Q: A tryptophan near the target's N terminus meets all three helices of the starting minibinder. The target is a RinA family phage transcriptional regulator from Actinomycetes, possibly one domain of it.

Target sequence: MNDHPIWDYFDYRKAAIGVLQDYATQAVILQQGDGYANELKASLTSIGSPRFDGLPRGNNRHAGEARVCSILDNLDALKARNQKAQAYMDWFNPAWESLSDDDRLVLEVFFLDDLSAEDAAVKVAEHFYVERKTAFAKKQRALARFARLLFGRD

Starting binder: SEPMERMIQAMEMYAFLGRDVEEFREEVEETIEQAEEALEKMPEKTEEAEAELEEFKRKLLEVLKEAIEREEERARAAQ

Here is the predicted structure of the unmutated complex.
């Protein structure tokens, strides 16, 4: 259905580049999320007594309450973001696994191997025994196919 | 299908990964420009297409606001 026809005219390749650039760090962040949550929980423990709320003087219990609320808000935000990151991977992985081995290799070299565009093009050109211009063409086609898998599905 | 929601989710993850707030602002601006270009490519600009673009902008600016707030919190915690 074309309830949103404007998006038929959107170039999704830039969005797909962003998705690829974020992919490699998501697993690391999810694995490390327990550590960050533990740091926030430790901050609550140090604030847990009224004297550790950061209210050393006067009747400023609202400042201590604000700090505790800020820490709890951060823990809630972390949980929500970890849930979003998991949903992101559940969306990303089927699209990524549906790519051909050639398309996946091209995207890995250009976007995941931390290479300059020129170095990536040389590596792809050497791997496929093609010219550098053809390597950039392979990049664009692989990116278009991946973007369709990510954004063009019902 | 819901390409707007997918793009918003991708931008939320971009912001979550702790990228520089100025770089993220540039990404938001460029993404809005791409959506404006999509509207310009339509054979006929409908009120619904304009409303969808406005909603997209609003959601992206909210994500940017949250990224700014998170950066301020990190700066405060690092003192």
């Amino acid at each position: 259905m074309n309830d949103h026809p404007i998006w038929d005219y959107f170039d999704y390749r830039k969005a797909a580049i962003g998705v690829l650039q974020d992919y490699a760090t998501q697993a690391v962040i999810l694995q490390q999320g327990d550590g960050y949550a533990n740091e926030l929980k430790a901050s609550l423990t140090s604030i847990g007594s009224p004297r550790f709320d950061g209210l050393p003087r006067g009747n400023n219990r609202h400042a201590g309450e604000a700090r505790v609320c800020s820490i709890l808000d951060n823990l809630d935000a972390l949980k929500a973001r970890n849930q979003k990151a998991q949903a992101y991977m559940d969306w990303f992985n089927p699209a990524w696994e549906s790519l051909s081995d050639d398309d996946r290799l091209v995207l890995e070299v250009f976007f995941l191997d931390d290479l300059s565009a020129e170095d990536a093009a040389v590596k792809v050109a050497e791997h496929f025994y093609v010219e550098r211009k053809t390597a950039f063409a392979k990049k664009q086609r692989a990116l278009a196919r991946f973007a369709r898998l990510l954004f063009g599905r019902d | 299908s819901e390409p707007m929601e997918r793009m918003i989710q991708a931008m939320e993850m971009y912001a979550f990964l702790g990228r520089d707030v100025e770089e993220f602002r540039e990404e938001v601006e460029e993404t809005i420009e791409q959506a404006e270009e999509a509207l310009e490519k339509m054979p006929e600009k409908t009120e619904e297409a304009e409303a969808e673009l406005e909603e997209f902008k609003r959601k992206l600016l909210e994500v940017l606001k949250e990224a700014i707030e998170r950066e301020e919190e990190r700066a405060r915690a690092a003192q």

How are mutations to this binder judged?

A: Structures and outcomes alike are computed, so each verdict is a prediction, not a measurement. Each trial builds on the best design so far and is compared with it.

Q: What does A49N do in the binder's third helix?

A: A49 only grazes the target's I6. The mutation ranks worse and is dropped. The variant cannot be placed reliably on the target, so contacts offer no explanation.

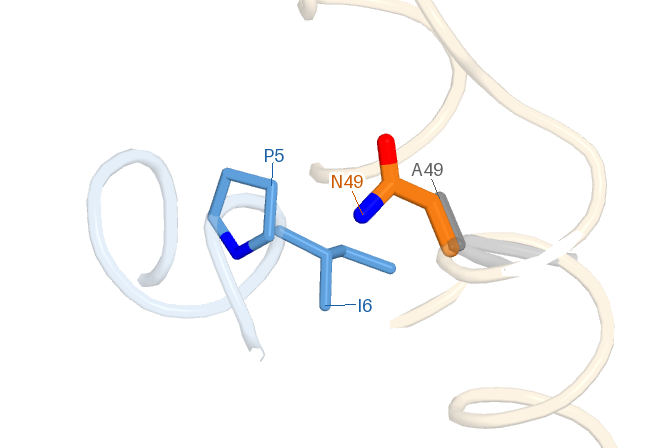
A49N laid onto the earlier pose, with the old side chain in gray, the new one in orange and target residues P5 and I6 in blue. Throughout, dashed lines are the polar contacts of just the one model drawn; only those that persist from model to model count as bonds in the text.

Q: What about R6F, M13H and E52K together?

A: In the first helix, R6 rests against target W91 and F151, and M13 against target K84 and Y88. In the third, E52 hydrogen-bonds to target H4 and W7 and touches I6. The trio scores below the starting design and is discarded. Its placement is uncertain, and no single mutation can be blamed.

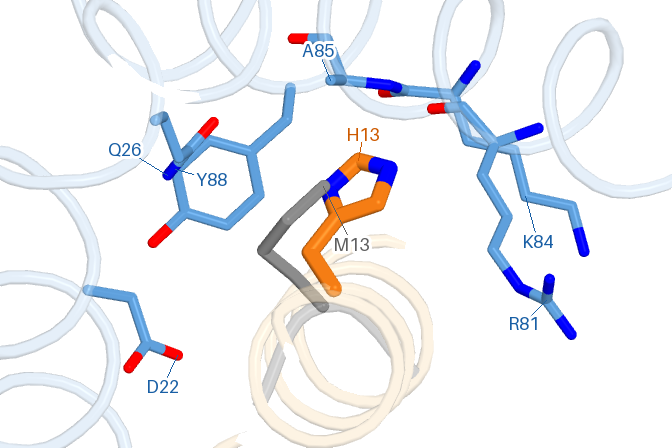
M13H laid onto the earlier pose, with target residues including K84 and Y88.

Q: And A10Y, in the first helix?

A: A10 just reaches the target's V19. This mutation is predicted to boost binding and is kept. The tyrosine lies against target A15, G18, V19 and F151, although binder Q34 loses contact with target K14. The large ring probably fills space that alanine leaves empty.

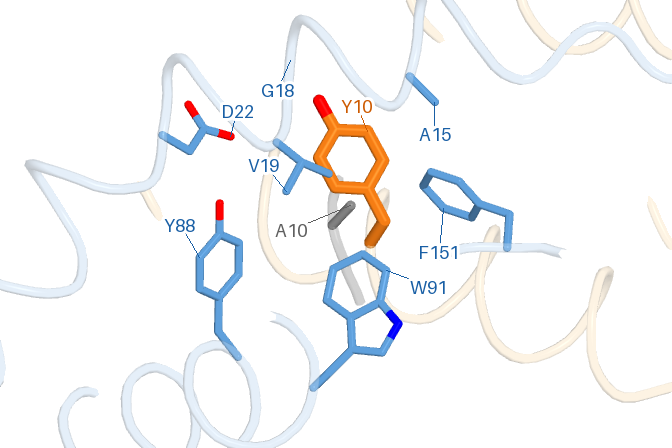
A10Y with target A15, G18, V19, D22, Y88, W91 and F151.

Q: How does F16E fare, at the end of that helix?

A: F16 leans on the target's R81 and K84. The variant ranks better and is carried forward. E16 only brushes K84, but a negative charge plausibly suits these positive neighbors. Elsewhere, binder Y10 gains a hydrogen bond to target D22 while leaving A15, and binder L17 meets target Y88.

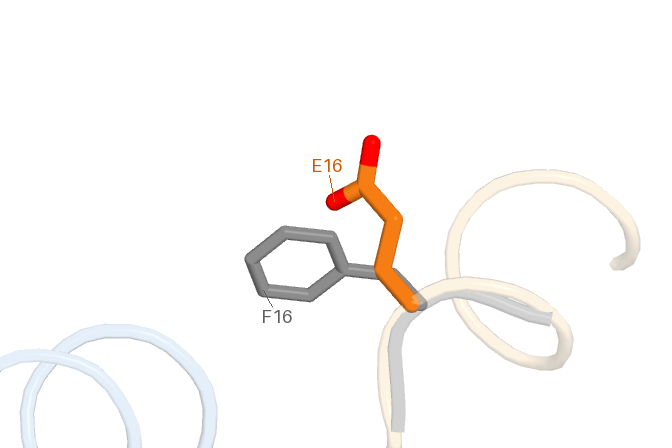
F16E, with the old binder laid onto the new pose.

Q: What happens with M4R, early in the first helix?

A: M4 sits against the target's tryptophan, W7. The ranking is about the same, so methionine stays. Arginine also contacts W7, perhaps because its long carbon chain can stand in for methionine's.

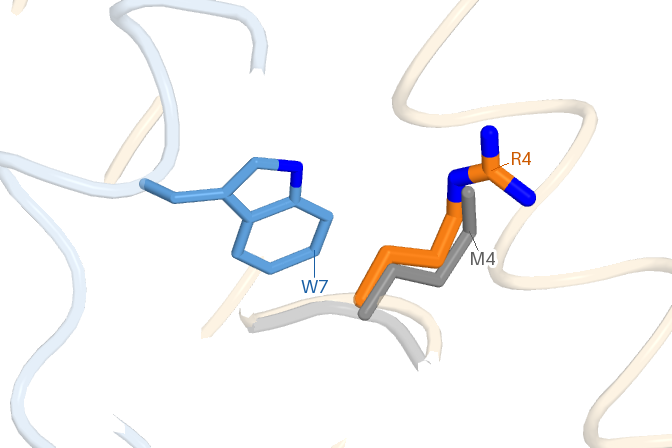
M4R beside target W7.

Q: And M42L, in the loop after the second helix?

A: M42 contacts target P5, I6 and Y9. Leucine is inferior by the score and is not kept. It touches the same three residues, while binder E52 loses contact with I6. Methionine's flexibility may fit better, but the contacts do not clearly explain the difference.

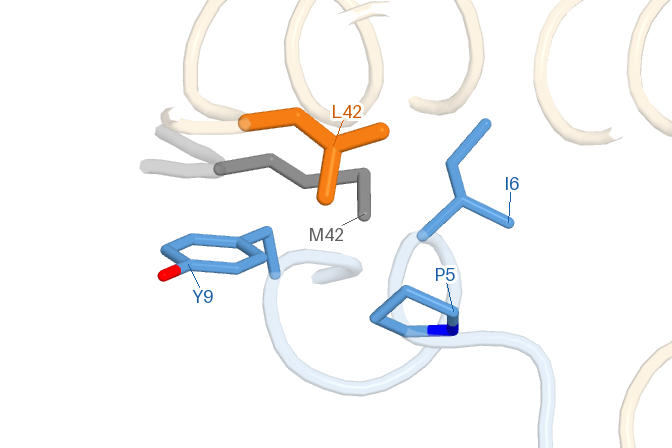
M42L with target P5, I6 and Y9.

Q: What does Q9K do in the first helix?

A: Q9 skims the target's W91. The variant scores level with the best design so far, and glutamine remains. Lysine finds no lasting partner on the target, suggesting that this position contributes little.

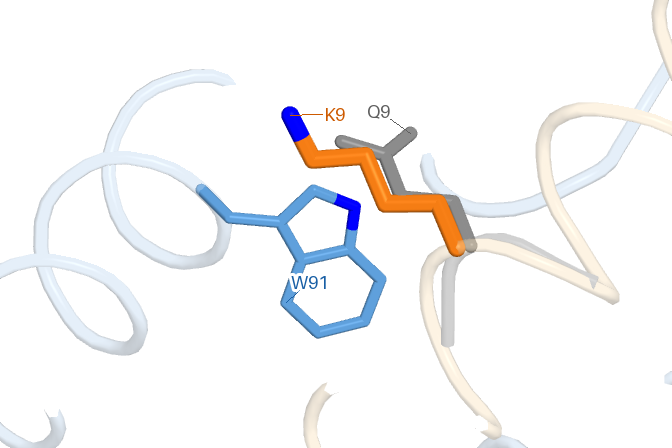
Q9K near target W91.

Q: How about combining Y14A, A49N and E50L?

A: Y14, in the first helix, lightly touches target D22. In the third, A49 now has a backbone hydrogen bond with target H4, and E50 has no stable target contact. The combination is superior by the score, and all three mutations are kept.

A14 still grazes D22, N49 brushes target P5 and I6, and L50 has no steady partner. The gain may be indirect: binder Y10 adds a hydrogen bond to the backbone of target G18 and a contact with Y88, while binder L17 adds a backbone hydrogen bond with target Q26. No one mutation earns the credit, and A49N alone ranks worse in the starting design.

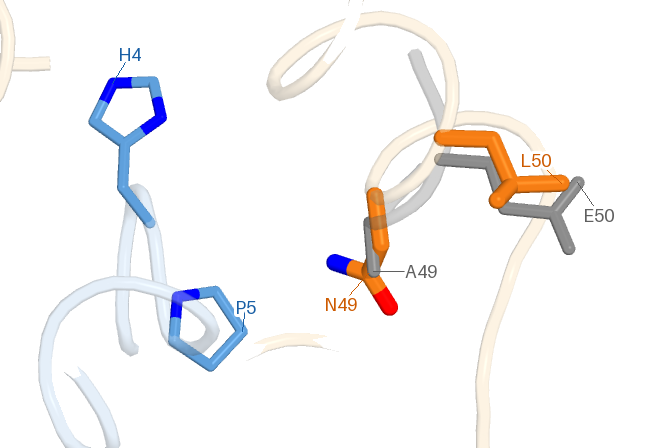
A49N and E50L with target H4 and P5.

Q: What about E2S, near the binder's N terminus?

A: E2 makes only glancing contact with target H4. Predicted binding is essentially unchanged, so the mutation is left out. Serine holds no target contact, though binder S1 gains a backbone hydrogen bond with target D154.

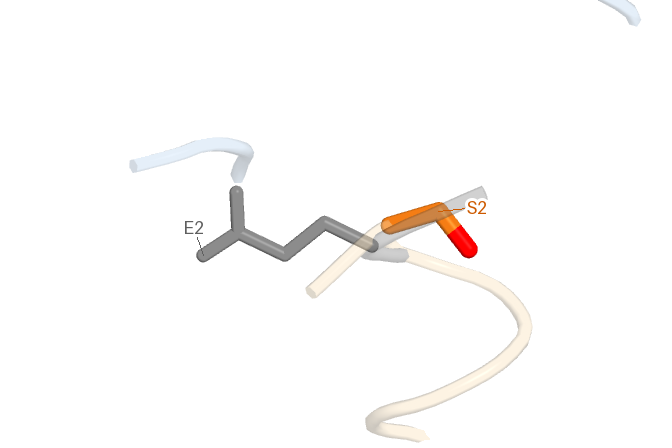
Close-up of E2S.

Q: And F56L, in the third helix?

A: F56 rests on target W7. The mutation is predicted to diminish binding, so phenylalanine stays. Leucine has no persistent contact with the target, probably because it lacks the ring's reach and broad face.

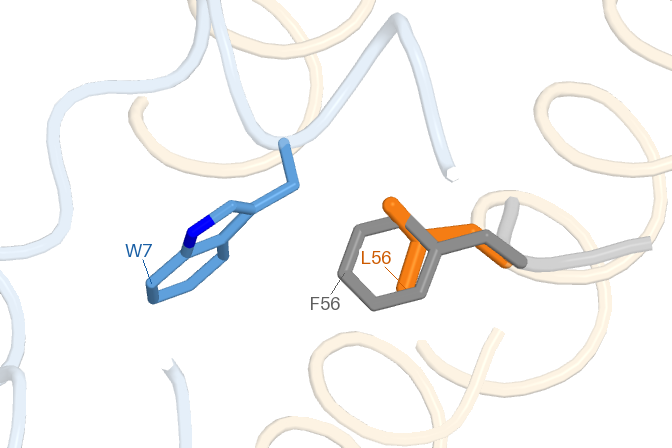
F56L with target W7.

Q: What comes of Q9K, L39F and V63I in one trial?

A: Q9 grazes target W91, L39 in the second helix contacts target I6, and V63 in the third has no steady target partner. The set ranks about the same and is not adopted. F39 still meets I6, K9 and I63 hold no target contacts, and binder E52 loses its hold on target H4. Position 39 seems to tolerate a ring, though opposing effects could cancel.

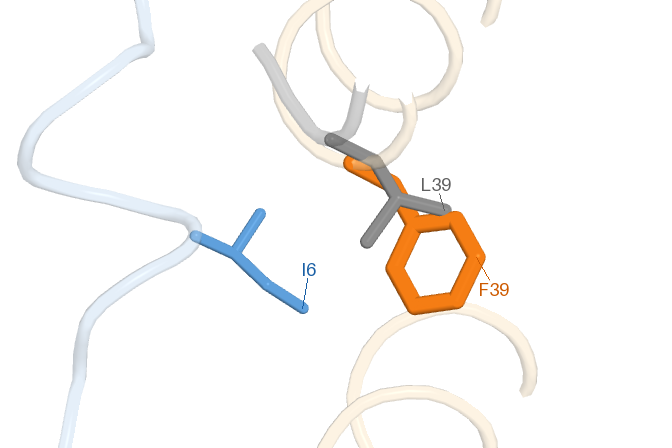
L39F beside target I6.

Q: How does K41V do, at the end of the second helix?

A: K41 lies along target Y9. The result is roughly a tie, and lysine is retained. Valine also contacts Y9, which suggests that the charge is dispensable. Binder E52 and L53 gain contact with target I6, while E52 leaves target H4 and binder M42 leaves target P5.

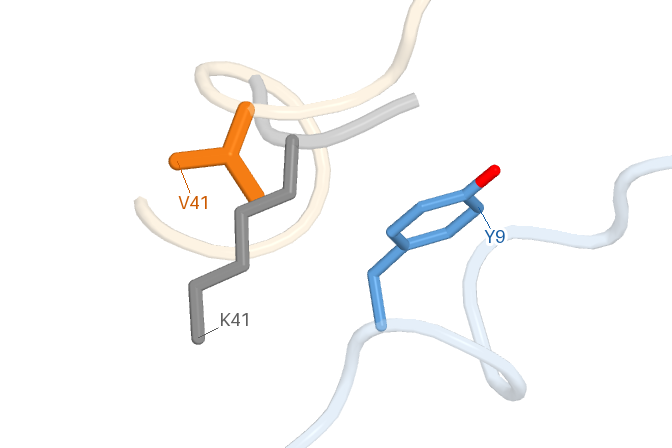
K41V beside target Y9.

Q: Back in the first helix, what does Y10F do?

A: Y10 hydrogen-bonds to target D22 and the backbone of G18 and V19, and nestles against V19, Y88, W91 and F151. Phenylalanine scores below it and is rejected. The ring still meets V19, Y88 and W91, but the hydrogen bonds and the F151 contact disappear. Since only the hydroxyl is removed, that group probably anchors the ring.

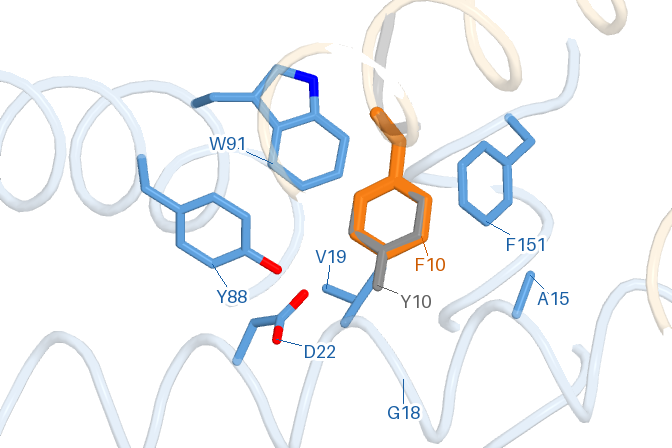
Y10F with target residues including G18, V19, D22 and W91.

Q: And L17D, in the loop after the first helix?

A: L17 contacts target D22, Q26 and Y88, with a backbone hydrogen bond to Q26. The variant ranks far worse, so leucine stays. Aspartate merely grazes target Q26, I29 and R81, and binder R6, Y10 and R19 each lose an interaction. The likely cost is lost nonpolar packing, plus a negative charge near the target's acidic D22.

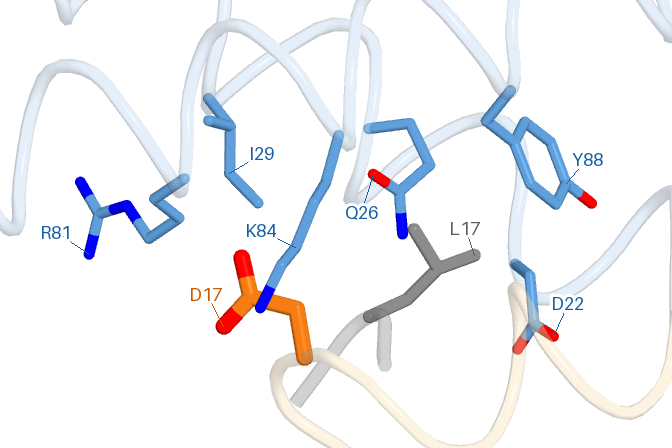
L17D with target D22, Q26, I29, R81, K84 and Y88.

Q: What about Y10A?

A: Y10 links the target's G18, V19 and D22 with its aromatic Y88, W91 and F151. Restoring alanine is predicted to diminish binding, and tyrosine is retained. A10 touches only W91, consistent with both ring and hydroxyl being useful here.

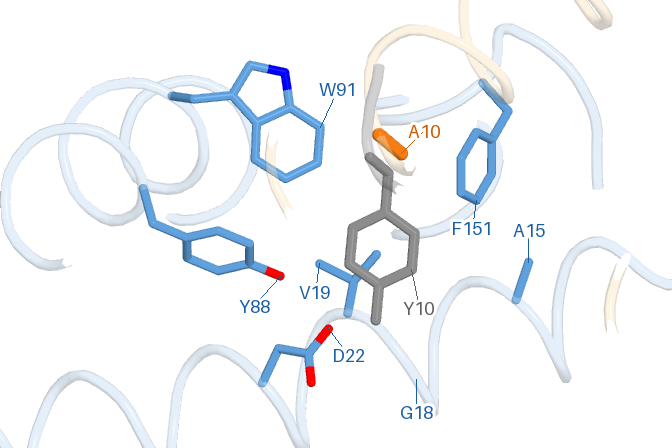
Y10A with target residues including V19, D22, Y88, W91 and F151.

Q: And P3W, at the start of the first helix?

A: P3 sits against target W7. The mutation ranks worse and is set aside. The new tryptophan reaches target Y12 and F151 as well as W7, so lost contacts do not explain the outcome. Compact, rigid proline may simply suit the start of this helix better.

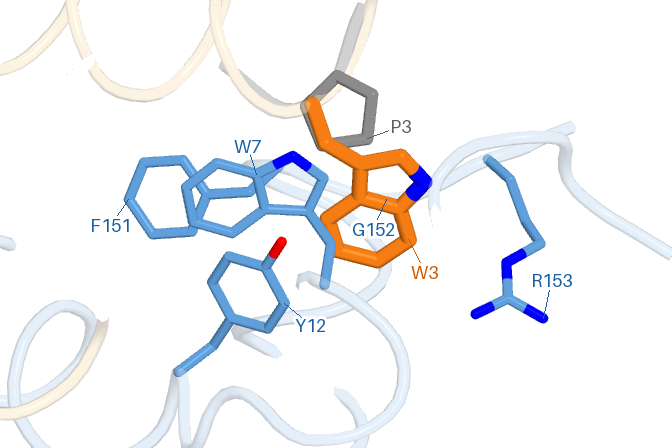
P3W with target W7, Y12, F151, G152 and R153.

Q: Which design is best overall?

A: The one carrying A10Y, Y14A, F16E, A49N and E50L. It ranks far better than the start, and its interface is predicted with confidence.

Final sequence: SEPMERMIQYMEMAAELGRDVEEFREEVEETIEQAEEALEKMPEKTEENLAELEEFKRKLLEVLKEAIEREEERARAAQ

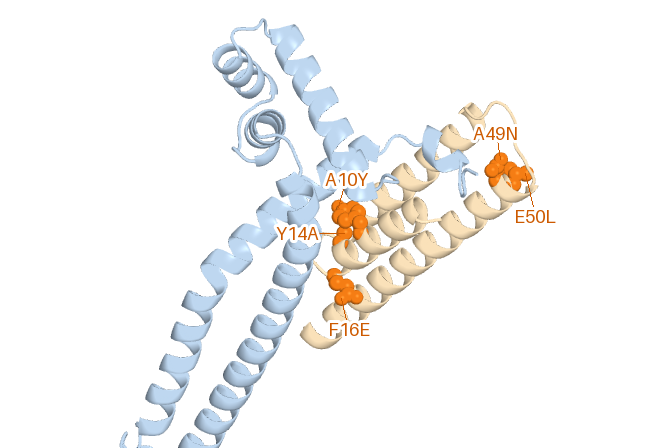
The final complex, with the target pale blue, the binder pale orange and side chains that differ from the start as orange spheres.

Q: So what does this target want from a binder?

A: The predictions favor tyrosine at binder position 10, with its ring among the target's aromatics and hydrogen bonds to D22 and the nearby backbone. They favor nonpolar leucine at 17, against target Y88. Complementary charges lie alongside: in the final model, binder E16 forms a salt bridge with target K84, and binder R19 with target D22.

Near the target's N terminus, they favor proline at binder position 3 and an aromatic ring at 56, both against W7, and methionine at 42 over P5, I6 and Y9. Binder positions 2, 4, 9 and 41 appear more tolerant.

They argue against aspartate at 17, removing the hydroxyl or ring at 10, leucine at 42 or 56, and bulky tryptophan at 3, even though it touches more of the target.